# A nanobody against ribosomal protein S30

## The starting design

The starting design is a 112-residue nanobody modelled against 30S ribosomal protein S30 from Colwellia sp. MT41. All structures and binding outcomes here are computed, not measured.

Target: MKIKISGHHVEITEGIKQSIENKFAKISKHYPSIMTLNSTITVEPHIQKLEVTTLYEGEKVTVNASDKQLYVAIAKVAKKLQVALARRKGVLSAKFNNKFVVQQTDLSQLS

Starting nanobody: EVQLVESGGGLVQAGGSLRLSCVASGISVSSYAYAWYRQPPGNERDWVATITSKRLFYADSVKGRFTVSRDNAKNTLYLQMNSLEPEDTATYYCWDMFRNIWGQGTLVTVSS

Computed backbone of the complex, before any changes:
């Protein structure tokens, strides 16, 4: 999986790149069909914004988060992406008459 | 160990000038973004200025009077404060916006 990272109002350093790659490592392992993640960091005066877009099983998935510190914003967006991908995977499993019911109340995987 | 250490605070008369320093160790001042915050006595921390590799941002209350800068060779951030007013009295902190690292603060007192 390739992670493309761009910045508004800031240059992307190796430390930023490594932090994003580390936080998304679990997603890469669980979703090997994902080829590319497109990440955009925006710095505002006192808030950091991160948006991640990818293609999973023919559907574009976009998630975003913000925080006063970039390290937390990265963690938030990684969690949101994991939730969004798990939801999409559950829909695909249901189309193949999955013998195991995926309970909607078991959404702890998603948050 | 990552550390931020502020210095340069003190007592100054209204209309005066002061330059604060924030020396970083274990992290580069150019690694991402840094901010200056201040905490007036008995109040919450207020944002003052932010510096990135591409932009400088200032709170309206300090715009035109304060200038943030950096010296990469000394791994140091600066806050140049001019035309100081009594309401600028506060403990001033530098903050690493990447990993949430704060310095210990330096006290600035502006007398009338």
């Amino acid at each position: 999986m390739k992670i493309k990272i761009s910045g508004h109002h800031v240059e992307i350093t190796e430390g930023i790149k490594q932090s994003i790659e580390n936080k998304f490592a679990k997603i890469s392992k669980h979703y090997p069909s994902i080829m590319t993640l497109n990440s955009t960091i925006t710095v505002e005066p006192h808030i950091q914004k991160l948006e991640v877009t990818t293609l999973y099983e023919g559907e574009k998935v976009t998630v975003n988060a913000s925080d006063k510190q970039l390290y937390v914003a990265i963690a938030k967006v990684a969690k949101k992406l994991q939730v969004a991908l798990a939801r999409r995977k559950g829909v695909l499993s249901a189309k193949f008459n999955n013998k195991f019911v995926v309970q909607q109340t078991d959404l702890s995987q998603l948050s | 160990e990552v550390q931020l250490v502020e210095s340069g605070g003190g007592l100054v008369q209204a209309g005066g000038s002061l330059r604060l320093s924030c020396v970083a160790s274990g992290i580069s001042v150019s690694s991402y973004a840094y901010a200056w915050y201040r905490q007036p006595p008995g109040n919450e921390r207020d944002w003052v200025a932010t510096i990135t590799s591409k932009r400088l941002f200032y709170a309206d209350s300090v715009k035109g009077r304060f200038t943030v800068s950096r010296d990469n060779a000394k791994n140091t951030l600066y806050l140049q404060m001019n035309s100081l007013e009594p309401e600028d009295t506060a403990t001033y902190y530098c903050w690493d916006m990447f990993r949430n690292i704060w310095g210990q603060g330096t006290l600035v007192t502006v007398s009338s």

Residues are numbered sequentially along each chain, not by an antibody scheme.

In the binder's CDR1, Tyr32 sits in a largely hydrophobic patch formed by target Val10, Ile16, Ile41, Val43, Gln48 and Leu70. CDR2 follows the target loop from His9 to Glu11, with binder Thr52 and Ser53 hydrogen-bonded to its backbone. Binder Trp47, Thr50 and Phe57 gather around target Pro45, while CDR3 forms main-chain hydrogen bonds with target Leu70 and Tyr71.

Each mutant is made from, and compared with, the best design so far, called the baseline.

## p.Tyr32Phe/p.Met97Ala

Predicted affinity for p.Tyr32Phe/p.Met97Ala is improved. Binder Phe32 gives up the tyrosine's hydrogen bond to target Gln48 but keeps its ring in the hydrophobic patch. In CDR3, Ala97 preserves the main-chain bond to target Leu70 and gains a contact with Gln48. The smaller side chain may let the loop settle closer, although this mutant cannot separate the effects of the two mutations. Both enter the baseline.

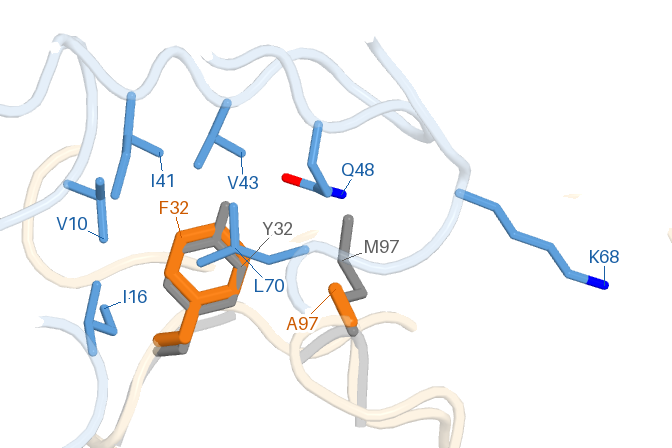
The p.Tyr32Phe/p.Met97Ala sites, with old side chains in gray, new ones in orange, and target residues including Val43, Gln48 and Leu70 in blue. Throughout, dashed lines are the polar contacts of just the one model drawn; the text counts only contacts that most of the models share.

## p.Phe57Arg

What p.Phe57Arg does to predicted binding is weaken it greatly. Phe57 in CDR2 rests against target Pro45, whereas the arginine mutant cannot be placed reliably on the target. Aromatic faces pair well with proline rings, and a flexible, charged side chain is probably a poor substitute. The baseline keeps Phe57.

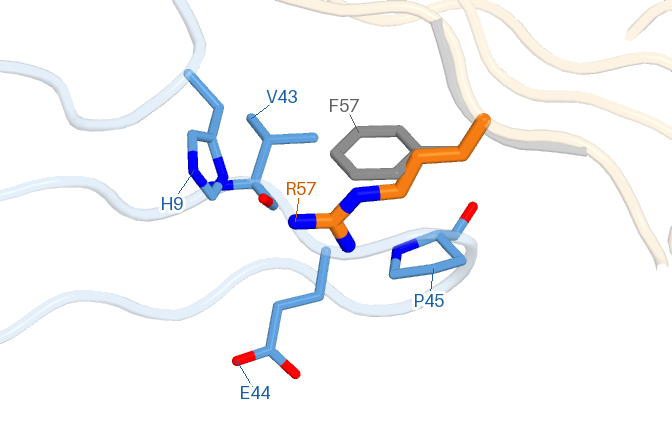
The p.Phe57Arg mutant laid onto the earlier design's pose, with target His9, Val43, Glu44 and Pro45.

## p.Arg99Thr

With p.Arg99Thr, the direction of predicted binding is steeply downward. In the baseline, Arg99 of CDR3 lies against target Tyr71, while threonine finds no lasting partner. Arginine can lay its long chain and flat guanidinium group along an aromatic ring, and threonine probably lacks the reach. Arg99 stays.

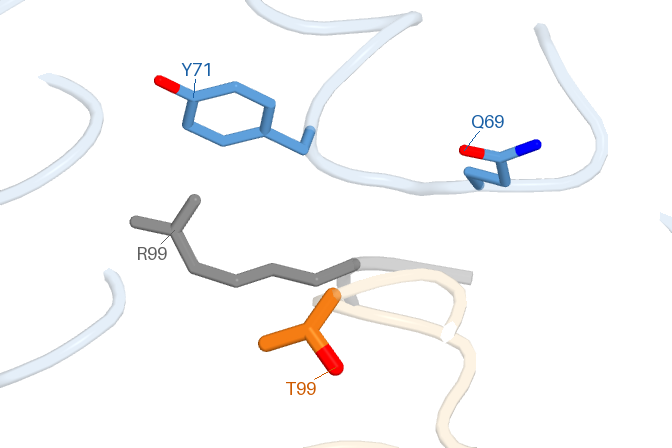
The p.Arg99Thr site with target Gln69 and Tyr71.

## p.Thr50Val/p.Arg99Pro

If we introduce p.Thr50Val/p.Arg99Pro, we see much looser predicted binding. In the baseline, binder Thr50 hydrogen-bonds to the backbone of target Pro45, and binder Arg99 touches target Tyr71. The mutant has no dependable pose. Valine lacks threonine's hydroxyl, while proline removes the long side chain and may distort CDR3. Either could be responsible, and neither is kept.

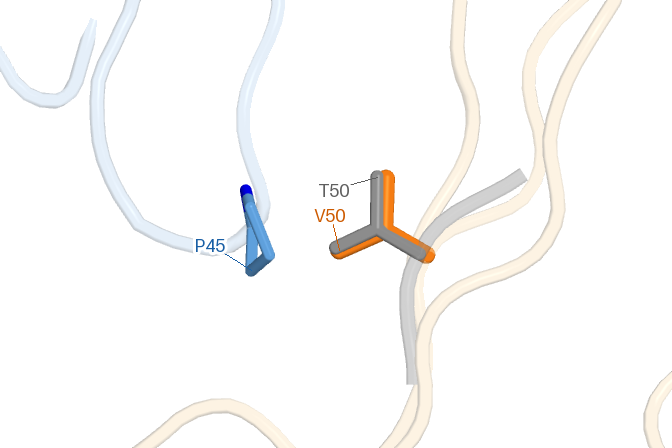
The p.Thr50Val site with target Pro45.

## p.Ala97Val

In this binder, p.Ala97Val sharply reduces predicted binding. Binder Ala97 touches target Gln48 and bonds through its main chain to Leu70, but with valine the placement of the nanobody becomes uncertain. Branching so near the backbone may crowd a spot where the two chains must approach closely. Ala97 remains.

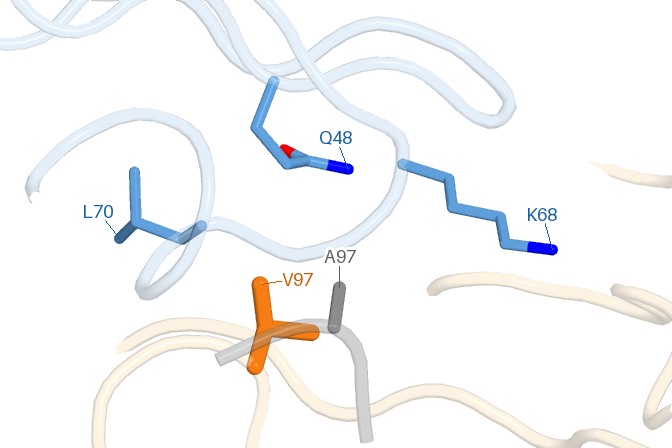
The p.Ala97Val site with target Gln48, Lys68 and Leu70.

## p.Ala97Leu

Predicted affinity for p.Ala97Leu is severely compromised. Leucine retains the main-chain bond to target Leu70 but loses alanine's contact with Gln48. Its extra hydrophobic surface finds nothing new to rest on, which suggests that a bulky, branched side chain fits poorly here. The baseline is unchanged.

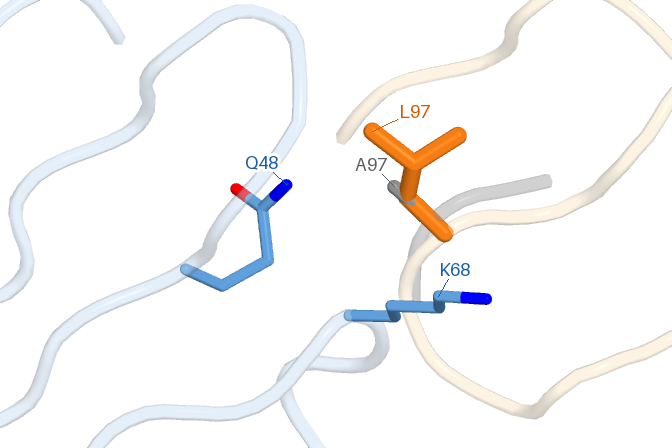
The p.Ala97Leu site with target Gln48 and Lys68.

## p.Thr52Val

The effect of p.Thr52Val is to weaken predicted binding drastically. Thr52 in CDR2 hydrogen-bonds to the backbone of target His9 and nestles against Val10 and Val43. No trustworthy pose emerges for the mutant. Valine has nearly the same shape as threonine, with a methyl in place of the hydroxyl, so the missing hydrogen bond is the likeliest cause. Thr52 is retained.

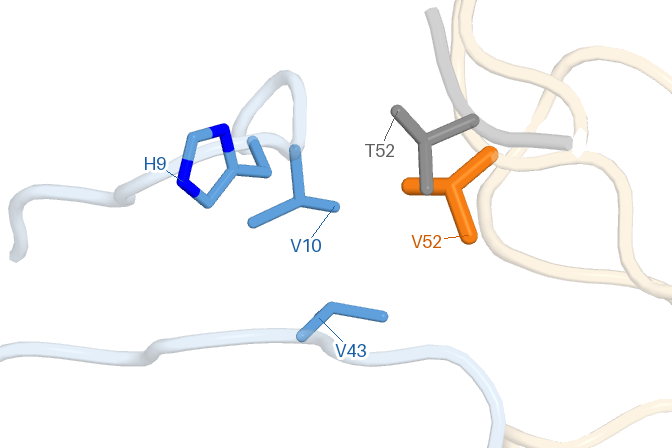
The p.Thr52Val site with target His9, Val10 and Val43.

## p.Ser53Leu/p.Arg55Thr

For p.Ser53Leu/p.Arg55Thr, computed binding moves far downward. In the baseline's CDR2, Ser53 touches target Glu11 and hydrogen-bonds to its backbone, while Arg55 leans on target His9. The mutant's contacts are too uncertain to read. Leucine cannot make a side-chain hydrogen bond, and threonine may fall short of the histidine, but their shares of the loss are unknown. Both are dropped.

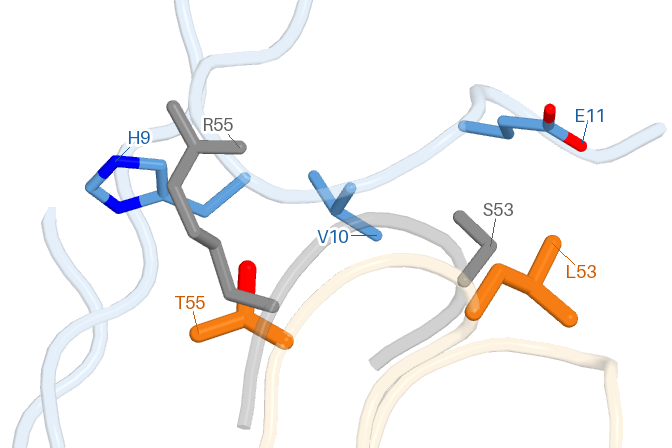
The p.Ser53Leu/p.Arg55Thr sites with target His9, Val10 and Glu11.

## p.Ser53Asp

Introducing p.Ser53Asp gives much looser predicted binding. The serine's hydrogen bond to the backbone of target Glu11 gives way to a complex with no well-defined arrangement. Aspartate's carboxylate cannot donate a hydrogen bond as a hydroxyl does, and it would put a negative charge beside the glutamate. Both features may contribute. The baseline keeps Ser53.

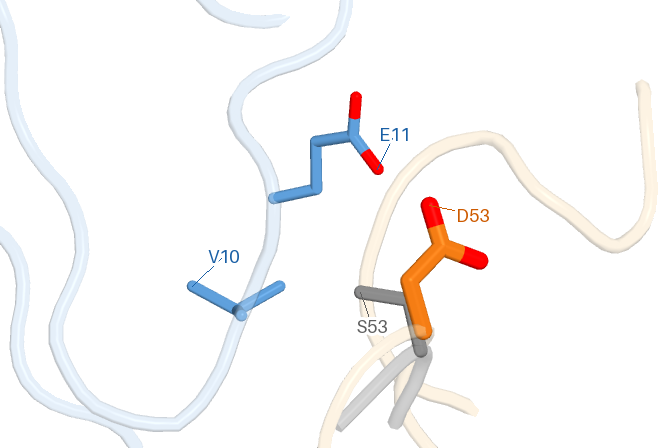
The p.Ser53Asp site with target Val10 and Glu11.

## p.Phe32Ile

In this nanobody, p.Phe32Ile greatly reduces predicted binding. Isoleucine still reaches the aliphatic residues of the target patch but no longer touches Gln48, and the backbone of binder Ser31 loses its hydrogen bond to target Thr13. Binder Phe98 gains a contact with target Tyr71, and binder Asn100 a backbone hydrogen bond to target Gln69, yet these do not compensate. The patch seems to need the breadth of a ring as well as hydrophobicity. Phe32 stays.

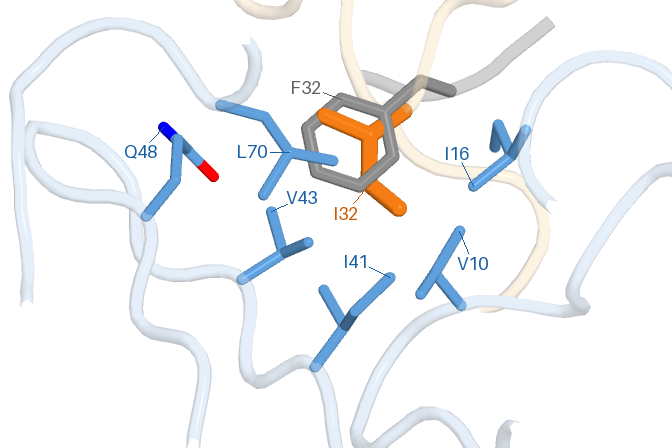
The p.Phe32Ile site with target Val10, Ile16, Ile41, Val43, Gln48 and Leu70.

## p.Phe57Trp

Modelled affinity for p.Phe57Trp is improved. Where phenylalanine touches only target Pro45, tryptophan also reaches His9 and Val43. The larger indole appears to preserve the pairing of aromatic ring and proline while bridging to the neighbouring target loop. Trp57 joins the baseline.

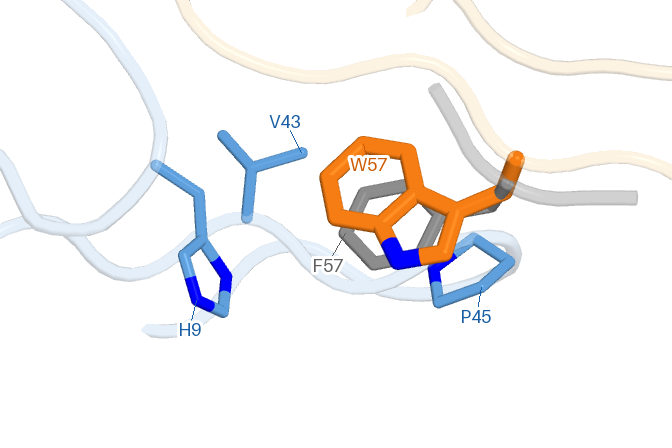
The p.Phe57Trp site with target His9, Val43 and Pro45.

## p.Ala97Met

What p.Ala97Met does to predicted binding is weaken it. The restored methionine keeps the main-chain bond to target Leu70 but loses the Gln48 contact, and binder Phe98 loses its own main-chain bond to Leu70. This reversion isolates a benefit of alanine, at least in the present baseline. Methionine's flexible, unbranched chain may explain why the penalty is milder than those seen earlier for valine and leucine. Ala97 is kept.

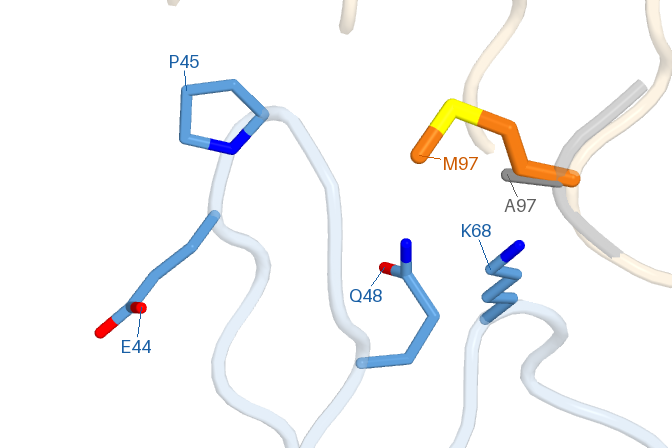
The p.Ala97Met site with target Glu44, Pro45, Gln48 and Lys68.

## p.Arg55Thr/p.Phe98Lys

With p.Arg55Thr/p.Phe98Lys, expected binding turns sharply downward. In the baseline, binder Arg55 touches target His9, and binder Phe98 lies across target Gly15, Ser19 and Leu70 while its main chain bonds to Leu70 and Tyr71. The mutant cannot be positioned with confidence. Lysine would bring a charge to a surface that a ring had covered, but the loss of Arg55 may also matter. Neither mutation is carried forward.

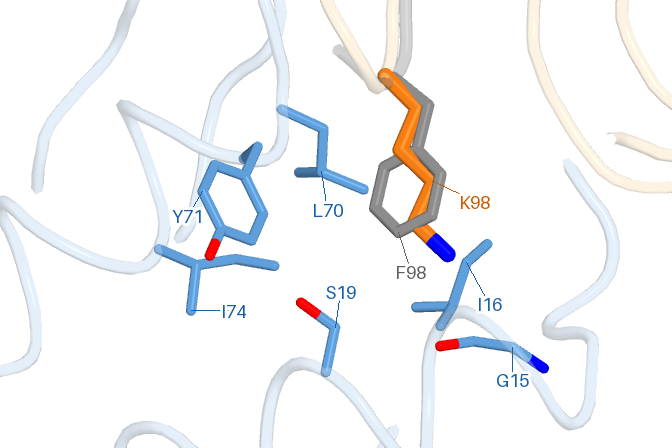
The p.Phe98Lys site, with the mutant laid onto the earlier design's pose, beside target residues including Gly15, Ser19, Leu70 and Tyr71.

## p.Thr50Phe

If we introduce p.Thr50Phe, the prediction is tighter binding. This CDR2 position trades its hydrogen bond to the backbone of target Pro45 for ring contacts along Val43, Glu44 and Pro45. Nearby, binder Phe32 loses touch with target Ile41, and binder Trp57 with target Val43. The broader packing apparently outweighs these losses, so the hydroxyl at position 50 is dispensable when a ring takes its place. Phe50 enters the baseline.

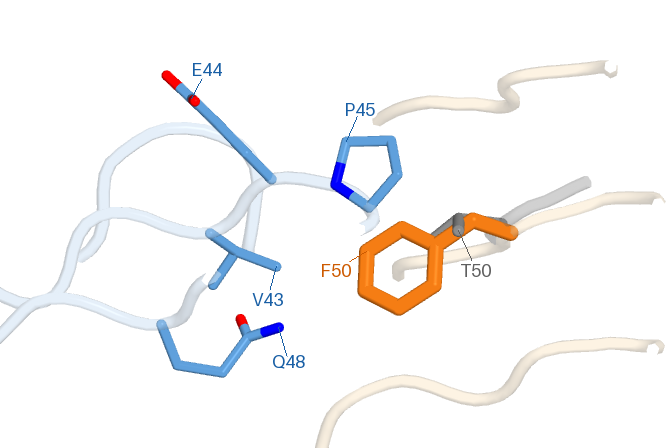
The p.Thr50Phe site with target Val43, Glu44, Pro45 and Gln48.

## p.Ser31Asn

In this binder, p.Ser31Asn boosts predicted binding. Ser31 in CDR1 hydrogen-bonds to target Thr13 through its backbone alone. Asparagine keeps that bond and adds another from its side chain, probably because the longer amide reaches a polar partner that serine cannot. Asn31 is carried forward.

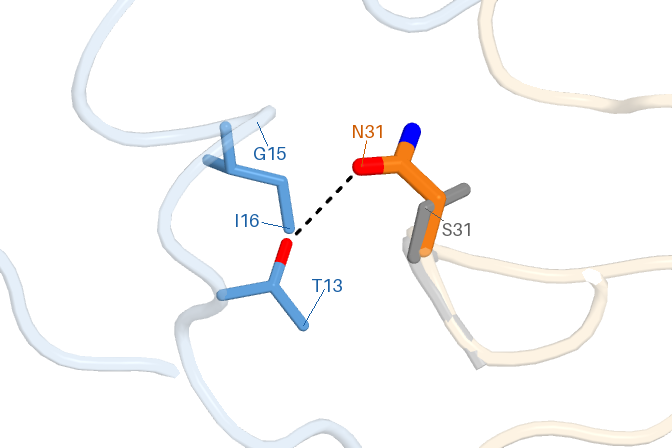
The p.Ser31Asn site with target Thr13, Gly15 and Ile16.

## p.Ser53Arg

Predicted affinity for p.Ser53Arg is compromised. Arginine forms a salt bridge with target Glu11 and touches Thr13, but the hydrogen bond to the Glu11 backbone disappears, and binder Thr52 loses contact with target Val43. A salt bridge at a protein surface competes with water, and here it seems worth less than the short hydroxyl link it replaces. Ser53 remains.

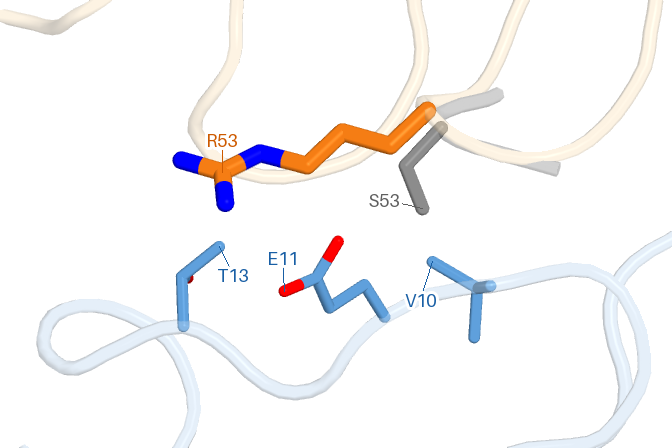
The p.Ser53Arg site with target Val10, Glu11 and Thr13.

## The resulting design

The best design overall is p.Ser31Asn/p.Tyr32Phe/p.Thr50Phe/p.Phe57Trp/p.Met97Ala. Its predicted binding is far better than that of the starting design, and its interface is modelled with confidence.

Final nanobody: EVQLVESGGGLVQAGGSLRLSCVASGISVSNFAYAWYRQPPGNERDWVAFITSKRLWYADSVKGRFTVSRDNAKNTLYLQMNSLEPEDTATYYCWDAFRNIWGQGTLVTVSS

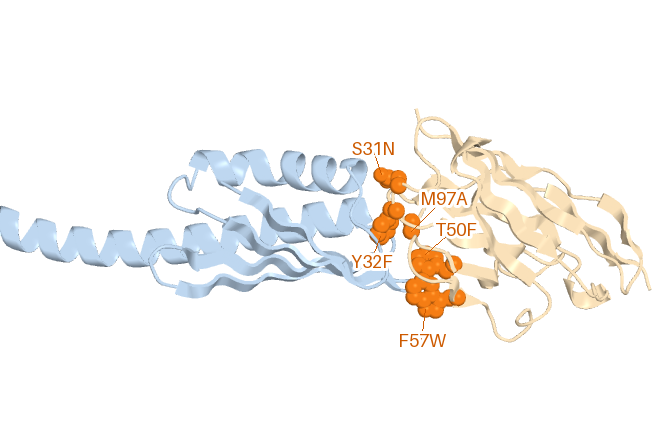
The whole final complex, with the target in pale blue, the binder in pale orange, and side chains that differ from the start as orange spheres.

## What this target wants from a binder

The predictions favor aromatic rings on the target's nonpolar surfaces. Binder Phe32 occupies the patch around target Val10, Ile16, Val43 and Leu70, and binder Phe50 and Trp57 join framework Trp47 around target Pro45. Along the target loop from His9 to Thr13, they favor compact, neutral hydrogen-bonding side chains: binder Asn31, Thr52 and Ser53.

In CDR3, the preference is for a small Ala97 where the main chain meets target Leu70, and a long Arg99 against target Tyr71. Binder Arg55 and Phe98 also line the interface, though neither is tested alone.

The predictions argue against bulk at binder position 97, especially branched bulk, and against replacing the ring at 32 with isoleucine or the ring at 57 with arginine. They also disfavor shortening Arg99 or giving up the hydroxyl at 52 or 53, even when a salt bridge is gained at 53 in exchange.